# Fitting a minibinder to a STAS domain protein

The surface the binder covers is formed mainly by two helical stretches of a STAS domain-containing protein from Saccharibacillus. Methionine, leucine and aromatic side chains make much of it hydrophobic, with serine, glutamine and glutamate alongside.

Target sequence: MTEKYNVEVDRAKKLFIATVGGFFQMSDAEGFALKFMQEGSTIQASEYTLVVDASGLATVKQDLLDMLEQAFQMYMTLGFKKIYMVESKSAITSIQIRKIAEKTHFSGELVKSLDDVK

Starting binder, 74 residues: SEEEIVEAAKKLMANGLDHFVPFFLMVLERLDPERVLRRFDLDQVRIILERAEKFNFSEELISAIREEVRRKSQ

Modelled complex:
């Protein structure tokens, strides 16, 4: 099965790209956190833009919503120069994400496509 | 794997990237904290505790980390 997450660094564009998708399970969140830590150790966050690409993310269960809320709070503390979040194509998931963004006072800019990230 | 997660957390702390430790904490809640925390030294567990308290992780998790600090301090 295709993995539902990835983290990669675009050193030319100074982008730290964290991708989540599909029907995310707790085990996927564990793998995502590991990859995020591994790639995070290779860069100075203040020089990079964080892009959280949720375009392929499907409806999220309650326990993962709580974890996502924690993640939103943590994204803002990592020292990234700027934060973007690519909205989910799922209407239900997009609403979930916007509610979490409002609740956490998320500072990242929500965009409709990765192509909109500067 | 648990081994990779532990090594990633240690590398972050060794490089002064403690602000990424909350990602380890998110995973630690789903693992066996008592067993996993034994893999760290006292200085590392103190960093883990500081970040757990700062980000308001569960009292159950924070208690487990505090117990490990106490155990290692004896």
């Amino acid at each position: 099965m295709t993995e539902k997450y990835n983290v990669e660094v675009d050193r030319a564009k100074k982008l730290f790209i964290a991708t989540v998708g599909g029907f995310f399970q707790m085990s996927d969140a564990e793998g995502f956190a590991l990859k995020f830590m591994q790639e995070g150790s290779t860069i100075q966050a203040s020089e990079y833009t964080l892009v959280v690409d949720a375009s392929g993310l499907a409806t999220v269960k309650q326990d993962l919503l709580d974890m996502l809320e924690q993640a939103f709070q943590m994204y803002m503390t990592l020292g990234f120069k700027k934060i973007y979040m690519v909205e989910s194509k799922s209407a239900i998931t997009s609403i979930q994400i916007r509610k979490i963004a409002e609740k956490t006072h998320f500072s990242g800019e929500l965009v409709k496509s990765l192509d909109d990230v500067k | 794997s648990e081994e990779e997660i532990v090594e990633a957390a240690k590398k972050l702390m060794a490089n002064g990237l403690d602000h990424f430790v909350p990602f380890f904490l998110m995973v630690l809640e789903r693992l066996d904290p008592e067993r996993v925390l034994r893999r760290f030294d006292l200085d590392q567990v103190r960093i883990i505790l500081e970040r757990a308290e700062k980000f308001n992780f569960s009292e159950e998790l924070i208690s487990a980390i505090r117990e490990e600090v106490r155990r290692k301090s004896q």

All structures and binding effects here are computed, not measured in a laboratory. Each trial makes replacements in the template, meaning the best binder so far.

## Trial 1

Is predicted binding weaker or stronger with L12Y+F20Y+F23Y? Far weaker, so the template stays.

In the template, binder Leu12 touches target Met37 and Ser41, while both phenylalanines meet target Phe36 and Leu78. The variant cannot be placed reliably. Added bulk and buried hydroxyls may suit this greasy patch poorly.

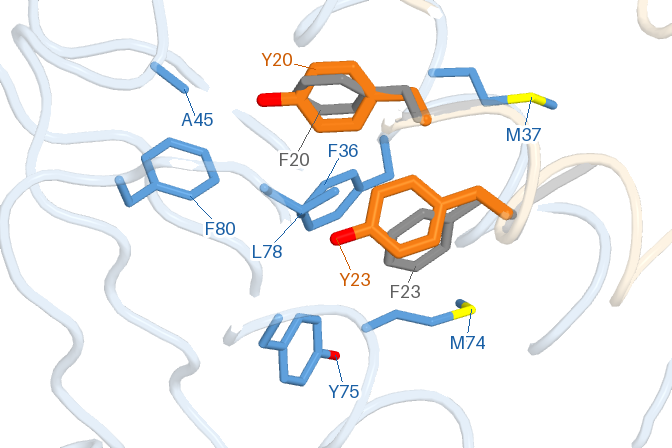
F20Y+F23Y overlaid on the template's pose near target Phe36, Met37 and Leu78, with old side chains gray, new ones orange and target residues blue. Here and below, any dashes link polar atoms that lie close in one sampled model; only those that persist from model to model count as bonds in the text.

## Trial 2

Following F20L+F55M, how does the binder compare with the template? It is predicted to bind comparably and is not kept.

The smaller binder Leu20 retains target Gly40 but loses Phe36, Leu78 and Phe80. Binder Met55 preserves contact with target Met74 and Thr77. Elsewhere, one hydrogen bond forms and another breaks, so gains may offset losses.

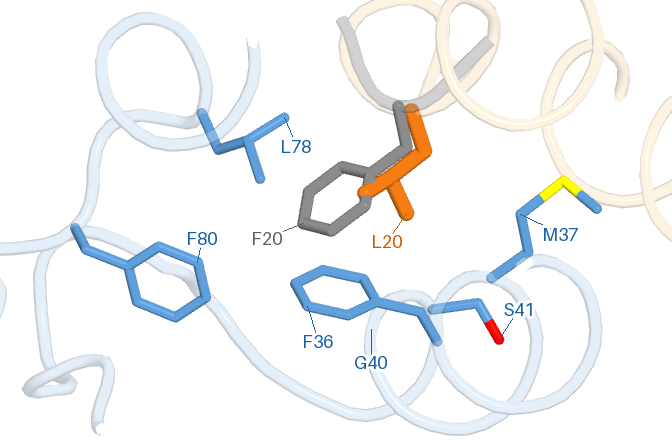
F20L near target Phe36, Gly40 and Leu78.

## Trial 3

Does M13I+E29Q favor or disfavor binding? Neither, by prediction, and the template stands.

Binder position 13 makes no lasting target contact with either side chain. Binder Gln29 only grazes target Gln70, so little changes at the interface.

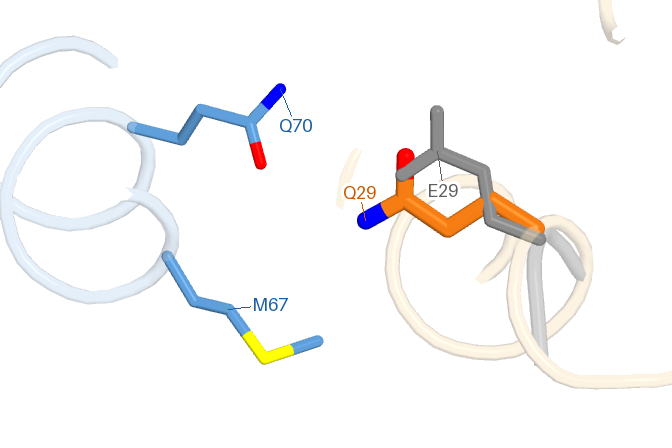
E29Q near target Met67 and Gln70.

## Trial 4

With I5L+H19E+E29Q, does the binder become less sticky? No, it is predicted to be far stickier, and becomes the template.

On the binder's first helix, position 5 switches from target Leu34 to Met37. Leucine branches farther from the backbone than isoleucine, which may suit that reach. Binder Gln29 now hydrogen-bonds to target Gln70. Binder Glu19 rests on target Leu78 without histidine's hydrogen bond to its backbone. No single replacement can claim the gain.

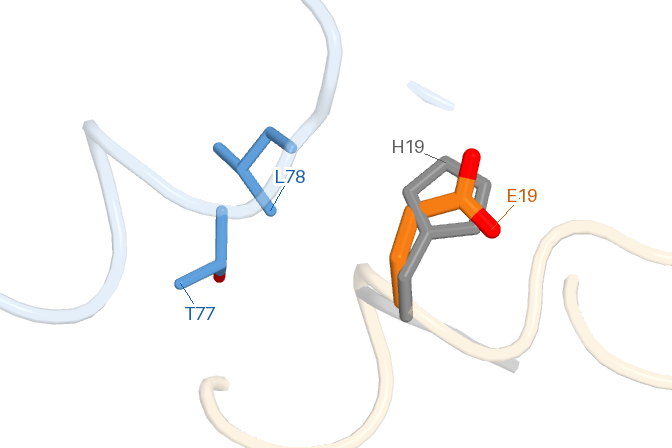
H19E near target Thr77 and Leu78.

## Trial 5

Is L5E+L12P+F20Y an upgrade? No, it is a large predicted downgrade and is dropped.

No dependable bound structure emerges. Both binder leucines cover target Met37 in the template, where a charge and a helix-breaking proline are probably poor substitutes. The tyrosine also brings a hydroxyl toward a hydrophobic surface.

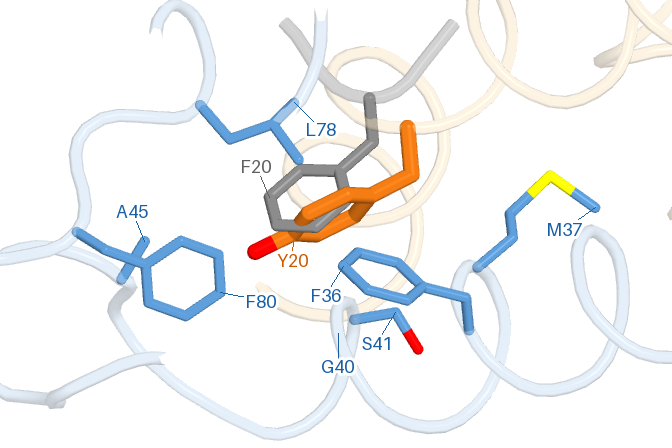
F20Y near target Phe36, Gly40 and Leu78.

## Trial 6

Weaker or stronger: the binder with L5K+F24I? Much weaker in the prediction, so the template remains.

Binder Lys5 moves from target Met37 to Leu34, although binder Ile24 still reaches the methionine. Binder Ala8, Lys11 and Val27 also lose contacts, suggesting that the loosening spreads across two helices.

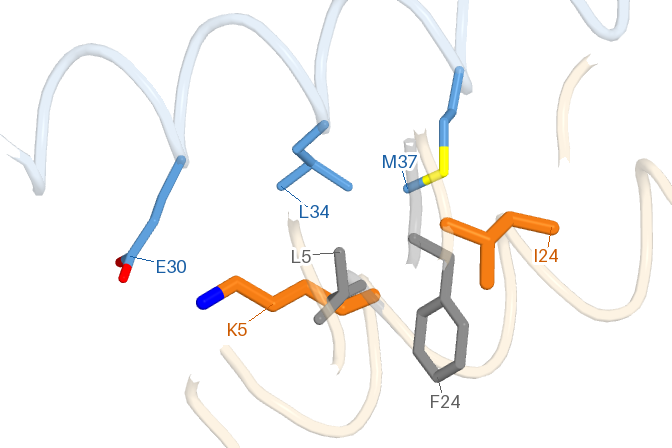
L5K+F24I near target Leu34 and Met37.

## Trial 7

How does the binder with A9Y+L12T compare with the template? It is predicted to bind far worse and is discarded.

Binder Tyr9, like alanine, merely brushes target Met37. Binder Thr12 keeps that methionine but loses target Ser41, and binder Glu4, Ala8 and Glu19 shed contacts. Short, polar threonine may fill leucine's space poorly.

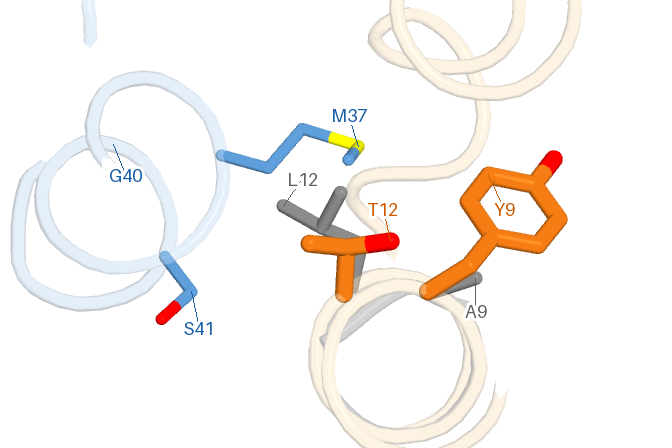
A9Y+L12T near target Met37 and Ser41.

## Trial 8

Does E4F+L5F favor or disfavor binding? It strongly disfavors predicted binding and is set aside.

Binder Phe4 stays on target Leu34, while binder Phe5 trades target Met37 for Glu30, Ala33 and Leu34. Where a hydrophobic side chain lands may matter more than how much it touches.

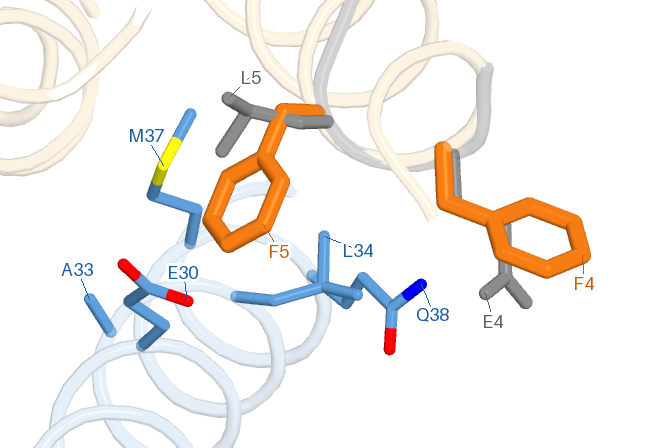
E4F+L5F near target Glu30, Ala33, Leu34 and Met37.

## Trial 9

Does L12V+F24I make the binder less sticky? Yes, far less as modelled, and the template is unchanged.

Both new residues still meet target Met37, but binder Val12 falls short of target Ser41, as threonine does. Both also branch next to the backbone, which may destabilize their helices.

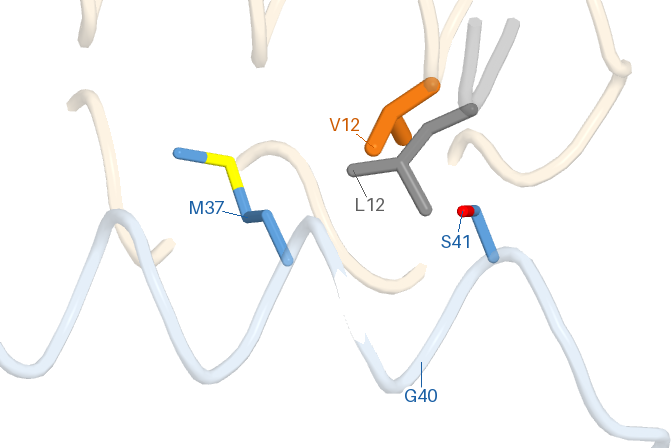
L12V near target Met37 and Ser41.

## Trial 10

Is N15L+E50R an upgrade? Yes, a predicted upgrade, and it becomes the template.

Binder Asn15 only skims target Ser41, whereas leucine settles against it, plausibly extending the first helix's grip. Binder Phe55 gains target Gln73. Position 50, in the binder's fourth helix, has no stable target contact before or after, though an indirect contribution is possible.

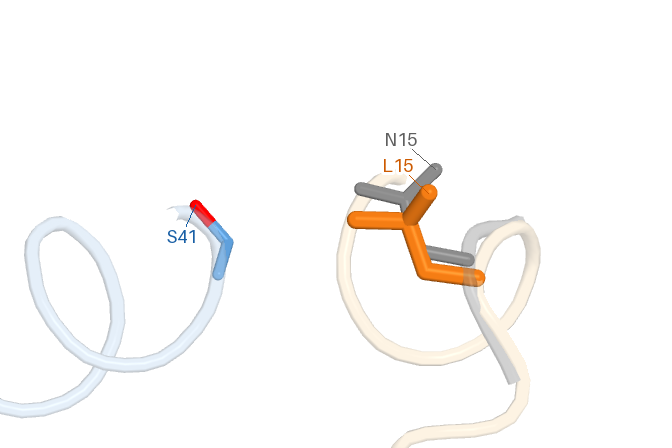
N15L near target Ser41.

## Trial 11

Is binding weaker or stronger with L17Y+F57N? It is computed to be far weaker, so neither replacement stays.

These binder loop residues normally touch the target, Leu17 at Ser41 and Phe57 at Gln70 and Met74. The variant has no trustworthy pose, so crowding by tyrosine and lost hydrophobic cover with asparagine remain guesses.

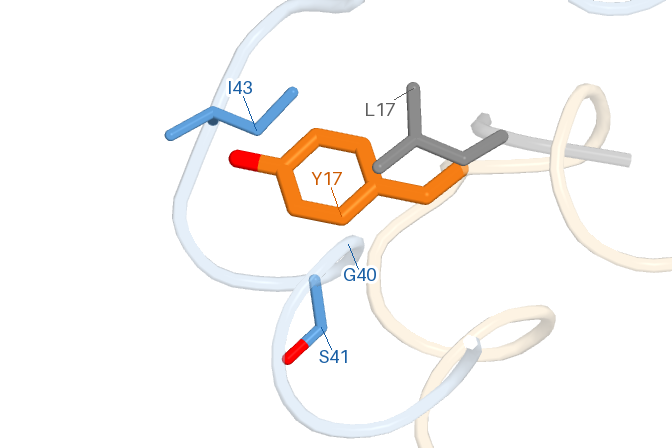
L17Y near target Gly40, Ser41 and Ile43.

## Trial 12

Following L5I+A8G, how does binding compare with the template's? It is predicted to be far worse, and the template holds.

Binder Ile5 returns from target Met37 to Leu34, and glycine removes the methyl with which binder Ala8 touches that methionine. Glycine may also loosen the helix. A new salt bridge between binder Arg30 and target Glu30 apparently cannot compensate.

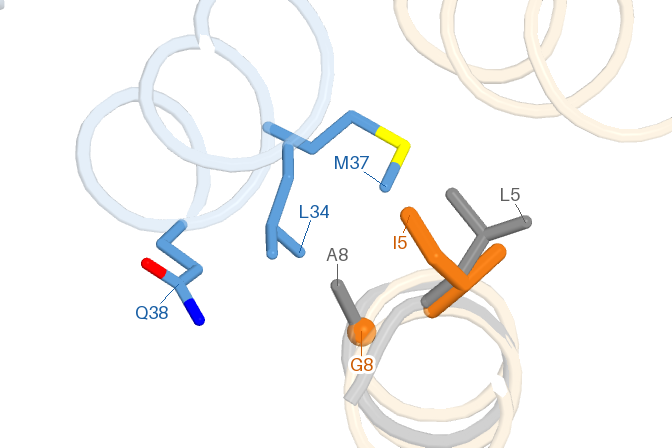
L5I+A8G near target Leu34 and Met37.

## Trial 13

Does A8M+A9M favor or disfavor binding? It heavily disfavors modelled binding and is dropped.

Binder Met8 spreads over target Leu34, Met37 and Gln38, while binder Met9 hardly engages. Binder Lys11 and Leu15 lose target Ser41, and binder Phe24 loses target Met37. The extra bulk may wedge these neighbors away.

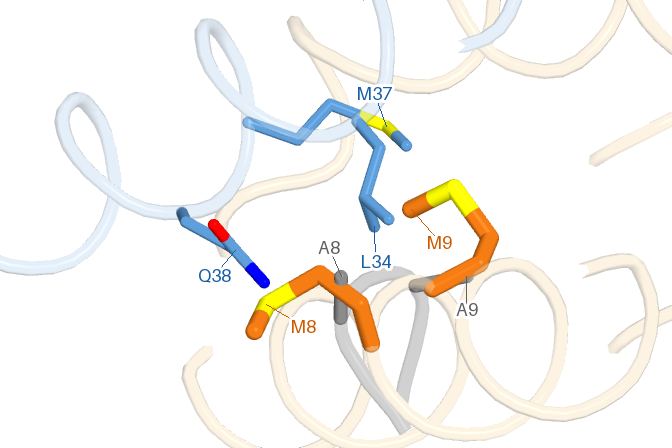
A8M+A9M near target Leu34, Met37 and Gln38.

## Trial 14

With R39N+F55M, does the binder become less sticky? No, it is expected to be stickier, and this is the new template.

Binder position 39, in the third helix, makes no steady contact either way. Binder Met55 meets target Gln73, Met74 and Thr77, just as phenylalanine does. Its flexibility might improve the fit, but the contacts do not explain the gain.

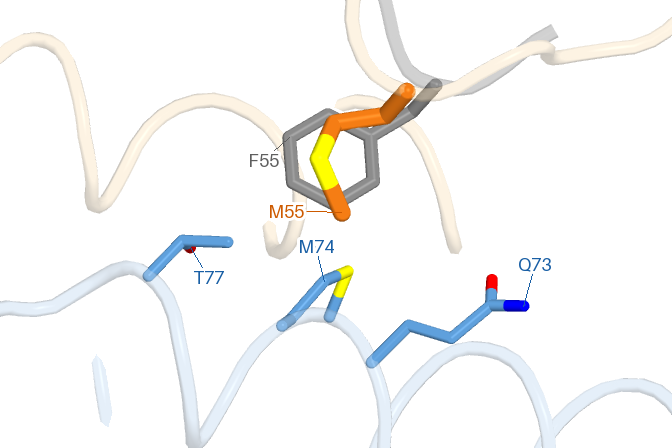
F55M near target Gln73, Met74 and Thr77.

## Trial 15

Is L5V+F57H an upgrade? No, it is a steep predicted downgrade and is not kept.

Binder Val5 touches target Leu34 instead of Met37. The more polar binder His57 scarcely reaches target Gln70, and binder Met55 loses target Gln73 and Thr77. Two separate parts of the interface seem to loosen.

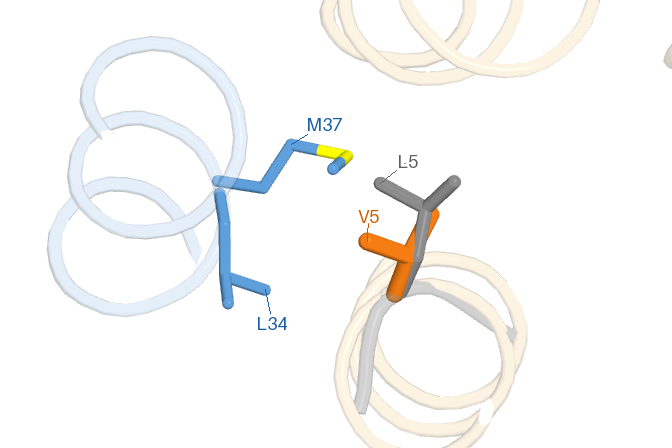
L5V near target Leu34 and Met37.

## Trial 16

Weaker or stronger: the binder with E19N+F20L? Weaker by prediction, so the template stays.

Binder Asn19 keeps target Leu78, and binder Leu20 keeps target Phe36, Gly40 and Leu78. Unchanged partners leave the decline unexplained, though leucine may fill the space less fully than a ring.

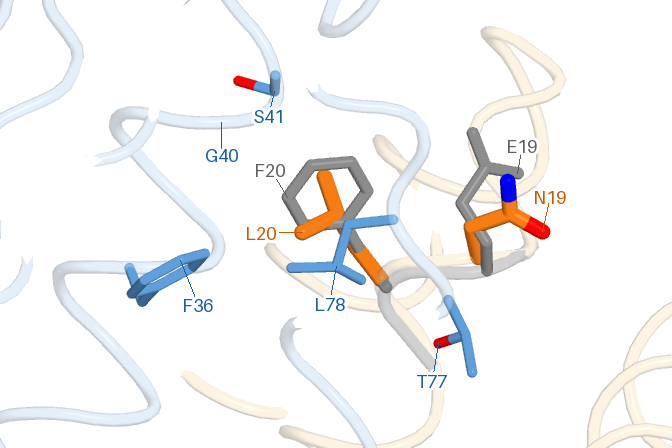
E19N+F20L near target Phe36, Gly40 and Leu78.

## Trial 17

Following F23W+M26F, how does the binder compare with the template? It is expected to bind comparably and is not adopted.

In the hydrophobic center, binder Trp23 gains target Phe32 and Ala71 but loses Leu78. Binder Phe26 adds target Ala29 and Ala33. This region appears to accommodate larger rings without rewarding them.

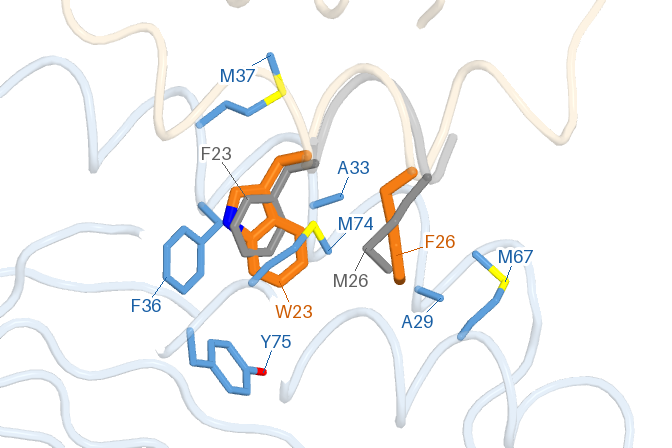
F23W+M26F near target Ala33, Phe36, Met67 and Met74.

## Trial 18

Does L12A+E19P leave the binder less sticky? Yes, far less in the prediction, and it is discarded.

The variant finds no reliable placement. Alanine is probably too short to span target Met37 and Ser41 as binder Leu12 does, and proline may distort the binder's second helix beside target Leu78.

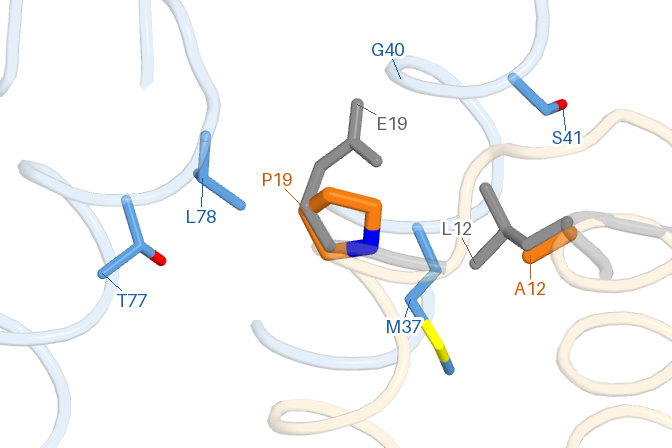
L12A+E19P near target Met37, Ser41 and Leu78.

## Trial 19

Is E19P+F20L an upgrade? No, it is a large predicted downgrade, and the template remains.

Both binder positions keep their target partners, so contacts offer no explanation. Trial 16 differs only in having asparagine at position 19 and suffers less. That points to a cost from proline, perhaps through its constrained backbone.

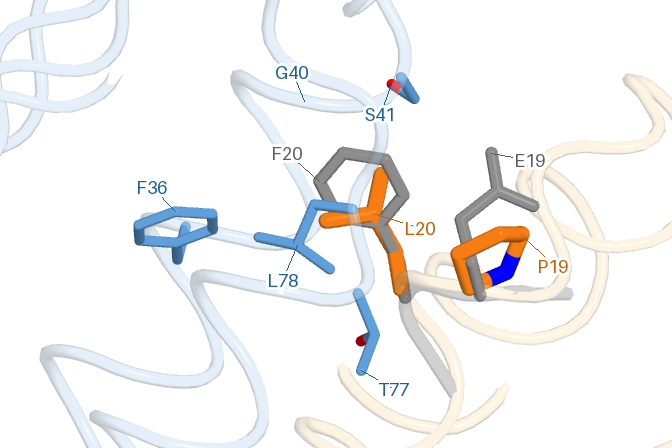
E19P+F20L near target Phe36, Gly40 and Leu78.

## What the target wants from a binder

The best design comes from trial 14. It carries I5L+N15L+H19E+E29Q+R39N+E50R+F55M and is predicted to bind far better than the starting binder, with a confidently modelled interface.

Its sequence: SEEELVEAAKKLMALGLDEFVPFFLMVLQRLDPERVLRNFDLDQVRIILRRAEKMNFSEELISAIREEVRRKSQ

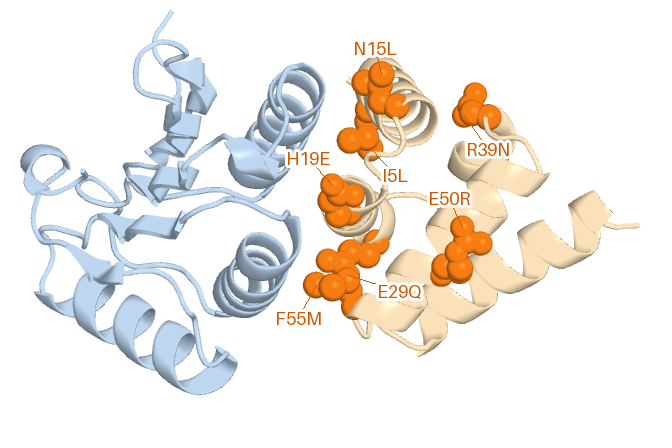
The final complex, with the target pale blue, the binder pale orange and side chains that differ from the start as orange spheres.

The predictions favor close hydrophobic cover of target Met37 by binder Leu5, Ala8, Leu12 and Phe24, continued over target Ser41 by binder Leu15 and Leu17. Binder Phe20 and Phe23 bridge the two helical stretches, with binder Met26 alongside on target Met67 and Met74. Larger rings at binder positions 23 and 26 together bring no clear gain. Toward the edge, the favored design offers target Gln70 a hydrogen bond from binder Gln29 and a ring from binder Phe57, while flexible binder Met55 covers target Gln73, Met74 and Thr77.

The predictions disfavor replacing binder Leu5 or Leu12, shrinking or enlarging Ala8, placing proline at position 19, and making the interface phenylalanines more polar. Because the replacements come in groups, most of these preferences are inferences. Together they favor side chains that fit without displacing their neighbors over those that simply touch more of the target.